# Substitutions in a minibinder against SecB

The target is the preprotein translocase subunit SecB from an unclassified Psychrobacter.

Target sequence: MKHHPIQLKSIQIKKLYLEVFNKSLSDKEDFDVDLQFKIGSKLPEDNKDIIIVNFICNVQKVEGFQIEVNLFGIFEIEGEFPRDKVEHWAHHNAPLILLPYVRENVASLCVRSDLDFHLPLIEVPTFRYEK

Starting binder: GRRILSLEEIEEKMRRLAEKMLELVESGKLSEEKLERAEELYNKASKDEPGIYFFFGKRGNIIEGRFHIRKPPETEEEKEKATEYLDFMDEILN

Predicted starting complex, target first:
Amino acid sequence: MKHHPIQLKSIQIKKLYLEVFNKSLSDKEDFDVDLQFKIGSKLPEDNKDIIIVNFICNVQKVEGFQIEVNLFGIFEIEGEFPRDKVEHWAHHNAPLILLPYVRENVASLCVRSDLDFHLPLIEVPTFRYEK
Amino acid sequence: GRRILSLEEIEEKMRRLAEKMLELVESGKLSEEKLERAEELYNKASKDEPGIYFFFGKRGNIIEGRFHIRKPPETEEEKEKATEYLDFMDEILN
């Protein structure tokens, strides 16, 4: 397998939040869920080989529950990569790498509160619907 | 005349348009007027209609994505509404 010149070095959790407002409504199988994603990127001035990508996922089921997972991926440019394409990579590719970790944290929160919810497989910008 | 898409066709067109919108938004190639029209379309369509609706915006180096996920469209009327949304979004993004 060919390794990409940008590699994930660590993931840091900034926030894990779950609030259950009504367990009965949280368990309704109506697929009425609002998802919001925010993807931010930063190249620290003191280390230009580091890319910090923030992935914030907010999930709300009306009157049932709300979840927020906020994490950072710390990536390192270890090989040749066009520097004018780093921001594009951070917005299009890094989220694909971070999404499984976001999904795992959402699942963990749901298990701890006995919620029967799974984050859908969404492919945006490179997320794909579950087959 | 407008053809009502099957569920599979709706999902594929939604994926394609979401990818296109993200690329336009990230690259700065989507005008402010088109972005506002797309957001208005999303806000209107996502209130009560079955299906999955999307919107992307960019503020500085932060990409914001929004999705509203409802049950899959099942009736012909529900699929027609989803198709209409995708056709309007396609027009805005072209």

All structures and binding changes described here are computational predictions, not experimental observations.

## Helix 1, strand 2 and adjoining loops

The first variant combines Leu22Glu, Ile63Val, Glu64Ala and Arg66Tyr. In the starting binder, which serves as the template, Leu22 rests on target His92 and Pro125, and the other three touch target His91, Lys38 and Gln36, respectively. The variant is predicted to bind much more weakly. It has no reliable placement on SecB, so no single substitution can be blamed.

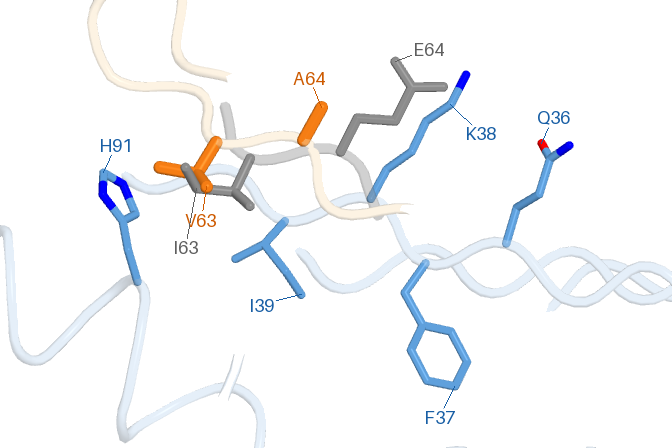
Ile63Val and Glu64Ala near target Gln36, Lys38 and His91, with old side chains gray, new ones orange and target residues blue. Here and below, any dashes link polar atoms that lie close in one sampled model; a bond that most other predictions lack is treated as absent in the text.

Met14Asn, Glu23Asp, Asn61Phe and Glu64Ala come next. Met14 has no stable contact, Glu23 hydrogen-bonds to target His88, Asn61 bonds to target Ser41 and His91, and Glu64 touches target Lys38. Much weaker binding is predicted. The complex is again uncertain, although losing the hydrogen-bonding side chain of Asn61 could contribute.

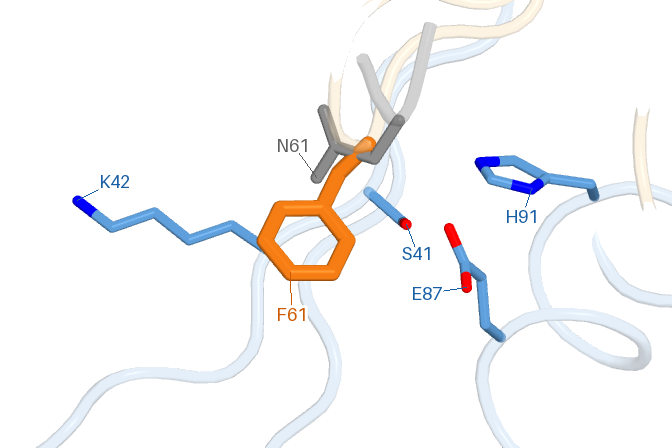
Asn61Phe beside target Ser41, Lys42, Glu87 and His91.

Ile63Glu and Lys71Trp replace an isoleucine that lies on target His91 and pairs its backbone with target Ile39, and a lysine resting on target Phe31. Predicted binding is essentially unchanged. Glu63 loses the His91 contact but keeps the pairing, while Trp71 forms a backbone hydrogen bond with Phe31. The pairing may matter more than the side chain at 63.

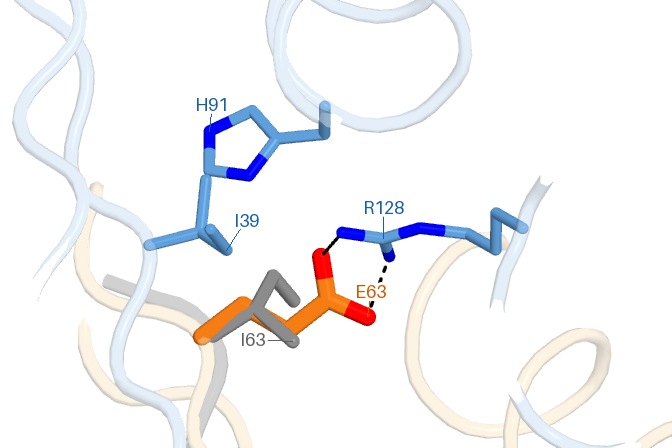
Ile63Glu with target Ile39, His91 and Arg128.

Glu11Leu, Glu19Thr, Phe67Leu and Arg70Met are made together. Glu11 grazes target Tyr129, Glu19 meets target Pro125, Phe67 lies against target Leu35 and Phe37, and Arg70 forms a salt bridge with target Asp32. This combination is predicted to bind more weakly. No dependable pose emerges, but a smaller hydrophobic group at 67 and the lost charge at 70 are plausible causes.

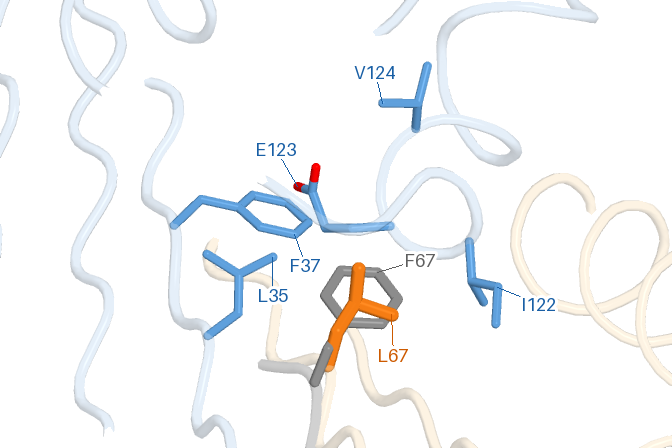
Phe67Leu among target Leu35, Phe37 and Val124.

Glu19Asp, Glu23Asp, Arg66Ala and Lys71Tyr alter residues that contact target Pro125, His88, Gln36 and Phe31, respectively. The prediction is for far weaker binding. Three side chains become shorter and may no longer reach their partners, though the binder's position is too uncertain to tell.

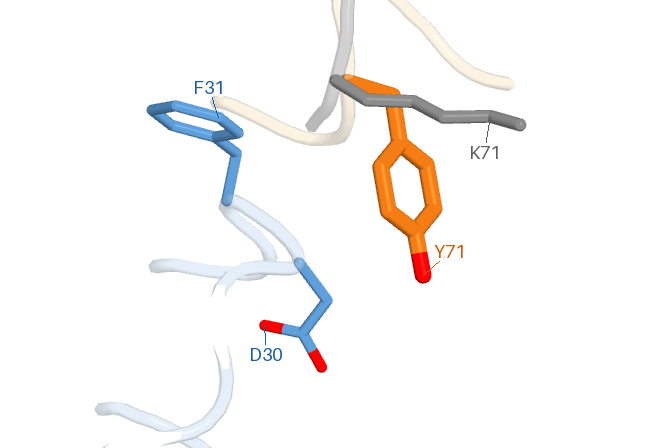
Lys71Tyr near target Asp30 and Phe31, with the variant laid onto the template's pose.

## The target-facing side of helix 1

Glu19Met alone replaces the carboxylate beside target Pro125. The variant is predicted to bind more tightly and becomes the template. Met19 makes no persistent contact here, while binder Glu23 gains a hydrogen bond to target His92. The benefit may come from removing a charge next to a nonpolar surface.

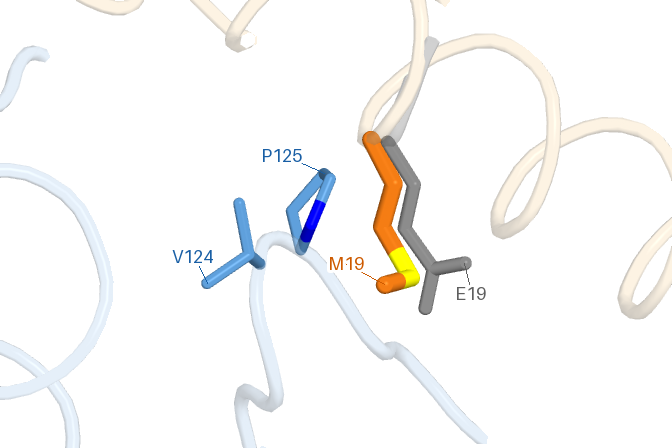
Glu19Met beside target Val124 and Pro125.

Leu22Thr changes a leucine that sits against target His92 in this template. Binding is predicted to be much weaker. Thr22 touches target His92 and Thr126, but the binder shifts and its Glu23 loses the hydrogen bonds to target His88 and His92. Leucine's larger nonpolar side chain probably helps seat the helix.

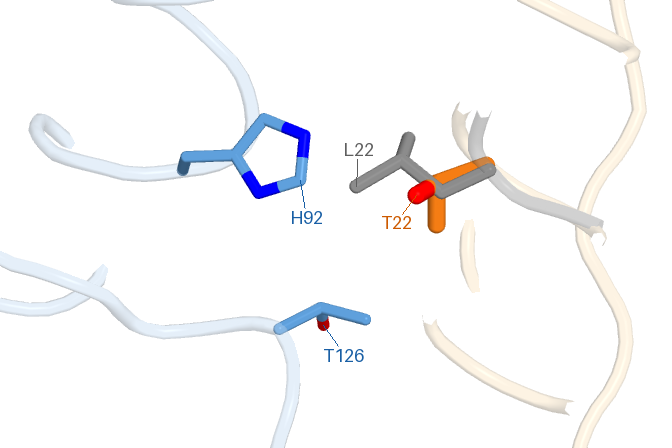
Leu22Thr with target His92 and Thr126, the old binder laid onto the new pose.

Met19Arg puts a positive charge where methionine has no steady partner. The resulting binder is predicted to bind more weakly. Arg19 only brushes the target from Pro125 to Arg128, and binder Glu23 again loses both histidine bonds. Methionine thus outperforms both glutamate and arginine, suggesting a preference for a long, uncharged side chain.

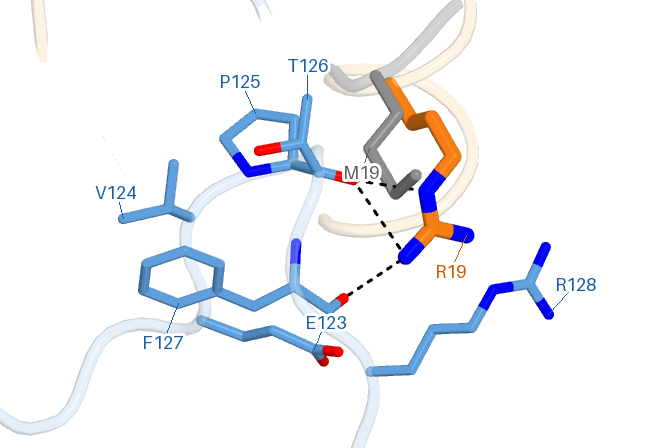
Met19Arg alongside the target segment from Glu123 to Arg128.

Glu26Tyr is paired with Pro73Val. Glu26 lies against target His88, His91 and His92, close to the like charge of target Glu87, while Pro73 skims target Tyr129. A large drop in binding strength is predicted. Tyr26 hydrogen-bonds to Glu87 but retains only His91 among the histidines. Farther away, binder Phe67 loses its packing on target Leu35, and binder Arg70 its backbone bond with target Phe31. Either the bulky ring or an altered loop could be responsible.

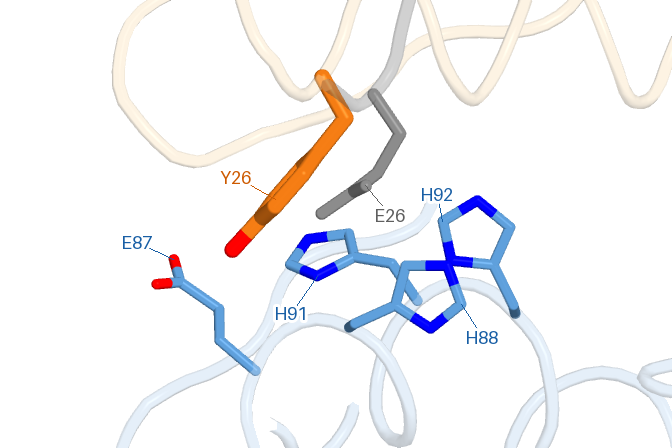
Glu26Tyr among target Glu87, His88, His91 and His92.

## The paired strands and the histidine cluster

Gly65Met and Lys71Arg change a glycine whose backbone pairs with target Phe37, and a lysine now only loosely near target Asp30, Phe31 and Tyr129. The pair is predicted to bind more tightly, and both substitutions enter the template. Met65 keeps the pairing and adds side-chain contact with Phe37, plausibly filling space that glycine leaves empty. Arg71 gains a backbone hydrogen bond to Tyr129, and binder Phe67 now touches target Phe127. Either substitution could supply the gain.

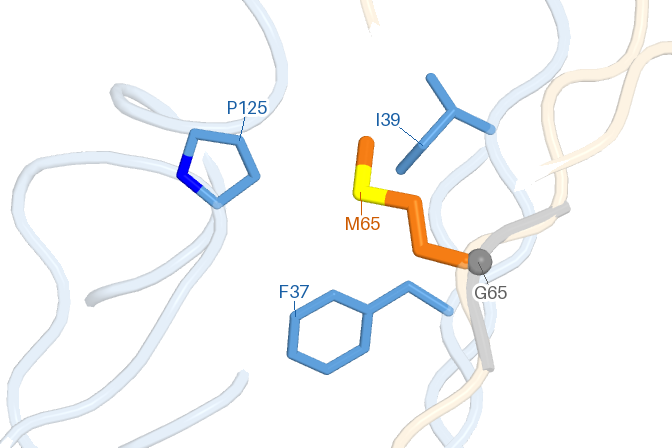
Gly65Met near target Phe37, Ile39 and Pro125.

Glu26Ile, Ser27Asp, Ile52Leu and His68Lys follow. Glu26 still lies on the target histidines near Glu87, Ser27 has no lasting contact, Ile52 rests on target Phe127 and Tyr129, and His68 hydrogen-bonds to target Asp34. Tighter binding is predicted, and all four are carried forward. Ile26 preserves the contacts with target His88, His91 and His92 without the charge repulsion. Asp27 grazes His88, Leu52 loses its contacts, and Lys68 only skirts target Val33 and Asp34. Relief of the repulsion is a likely explanation, but no variant isolates it.

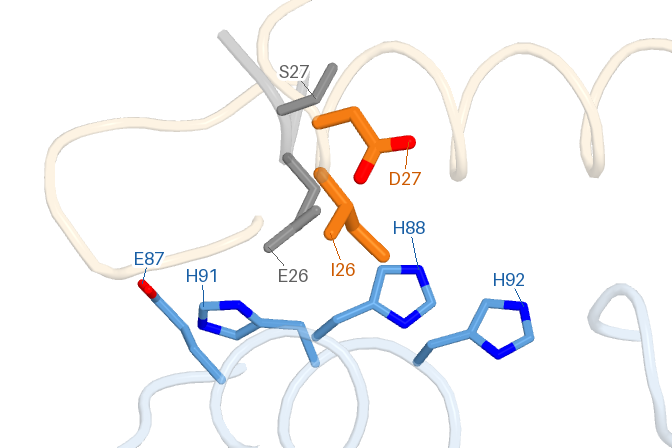
Glu26Ile and Ser27Asp facing target Glu87, His88, His91 and His92.

Glu23Ser removes the glutamate bonded to target His88 and His92, while Ile62Thr changes a residue lightly touching target Lys38, Ile39 and Gly40. The variant is predicted to bind about as tightly as the template and is not retained. Ser23 makes no stable contact, and Thr62 remains peripheral. The histidine bonds therefore seem dispensable here, and their loss may not itself explain the earlier declines.

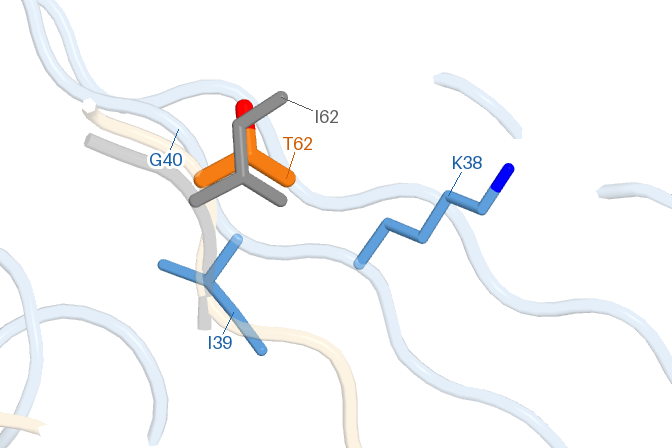
Ile62Thr beside target Lys38, Ile39 and Gly40.

## Charged residues around the interface

Arg15Leu and Arg66Leu replace two arginines. Arg15 forms a salt bridge with target Glu123 but also approaches the positive target Arg128, and Arg66 leans on target Gln36. Little changes in predicted binding, so the template stays. Leu15 touches target Thr126, and Leu66 keeps the Gln36 contact. Losing an attraction and a repulsion together at 15 may roughly cancel out.

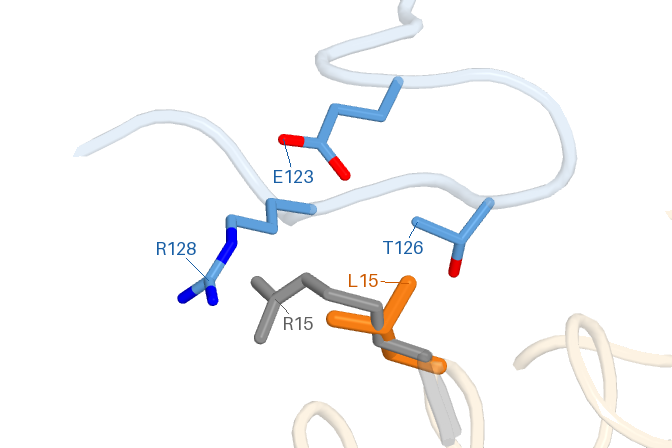
Arg15Leu with target Glu123, Thr126 and Arg128.

Arg15Lys revisits the position between target Glu123 and Arg128, together with Lys47His at a loop residue lacking steady contact. Binding is again predicted to be similar, and neither is kept. Lys15 maintains the salt bridge without the close approach to Arg128, and His47 reaches target Asp32 and Val62. These contacts apparently add little.

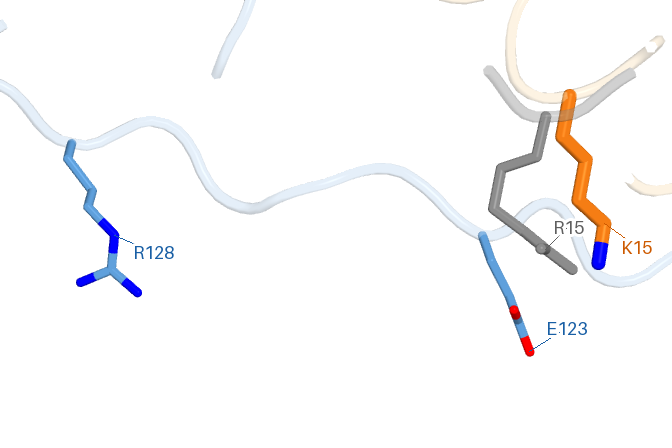
Arg15Lys near target Glu123 and Arg128.

Asp27Ser, Lys58Thr, Met65Val and Arg70Met are combined. Asp27 grazes target His88, Met65 lies on target Phe37, and Lys58 and Arg70 form salt bridges with target Glu87 and Asp34, respectively. This variant is predicted to bind far more weakly. Both salt bridges disappear, Val65 keeps only its backbone pairing, and the binder shifts on the target. The combined loss of charge pairing and nonpolar contact probably accounts for the decline, though the shares cannot be separated.

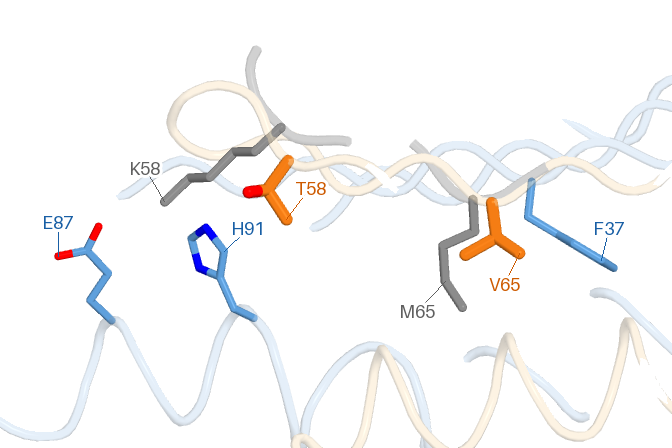
Met65Val and Lys58Thr with target Phe37, Glu87 and His91.

Glu64Met replaces a glutamate that hydrogen-bonds to target Gln36 and lies against both it and target Lys38. No appreciable change in binding is predicted, and the template is unaltered. Met64 loses the hydrogen bond but touches both residues, suggesting that a long side chain serves here with or without a charge.

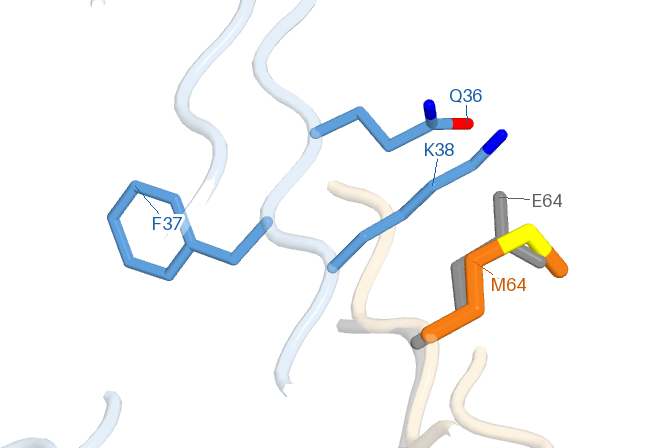
Glu64Met across from target Gln36, Phe37 and Lys38.

## The complex and the preferences of SecB

The best design carries Glu19Met, Glu26Ile, Ser27Asp, Ile52Leu, Gly65Met, His68Lys and Lys71Arg. It is predicted to bind much more tightly than the starting binder, with a confidently modelled interface.

Final binder: GRRILSLEEIEEKMRRLAMKMLELVIDGKLSEEKLERAEELYNKASKDEPGLYFFFGKRGNIIEMRFKIRRPPETEEEKEKATEYLDFMDEILN

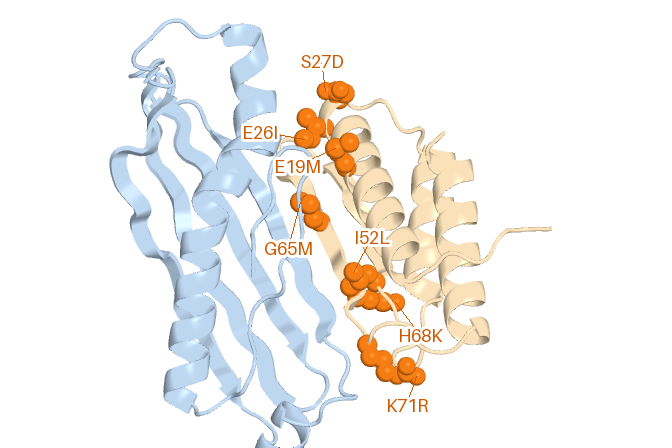
The final complex, with the target pale blue, the binder pale orange and side chains that differ from the start as orange spheres.

The predictions favor a binder strand whose positions 63, 65, 67 and 69 pair by their backbones with target Ile39, Phe37, Leu35 and Val33. Large hydrophobic side chains appear to suit this edge, with Met65 and Phe67 against target Phe37, and Phe67 and Ile69 against target Leu35.

On helix 1, they favor methionine at 19 and leucine at 22, both near target Pro125, and an aliphatic residue such as isoleucine at 26 against the target histidines. Positive charges at binder 58 and 70, opposite target Glu87 and Asp34, seem worth keeping, as does Asn61 beside target Ser41. Binder positions 15, 23 and 62 to 64 tolerate at least some changes.

The clearest things to avoid, by these predictions, are a charge at 19 and a small polar residue at 22. Glutamate or tyrosine at 26, smaller side chains at 65 and 67, and removal of the two salt bridges also look unfavorable, although that evidence comes only from combined substitutions.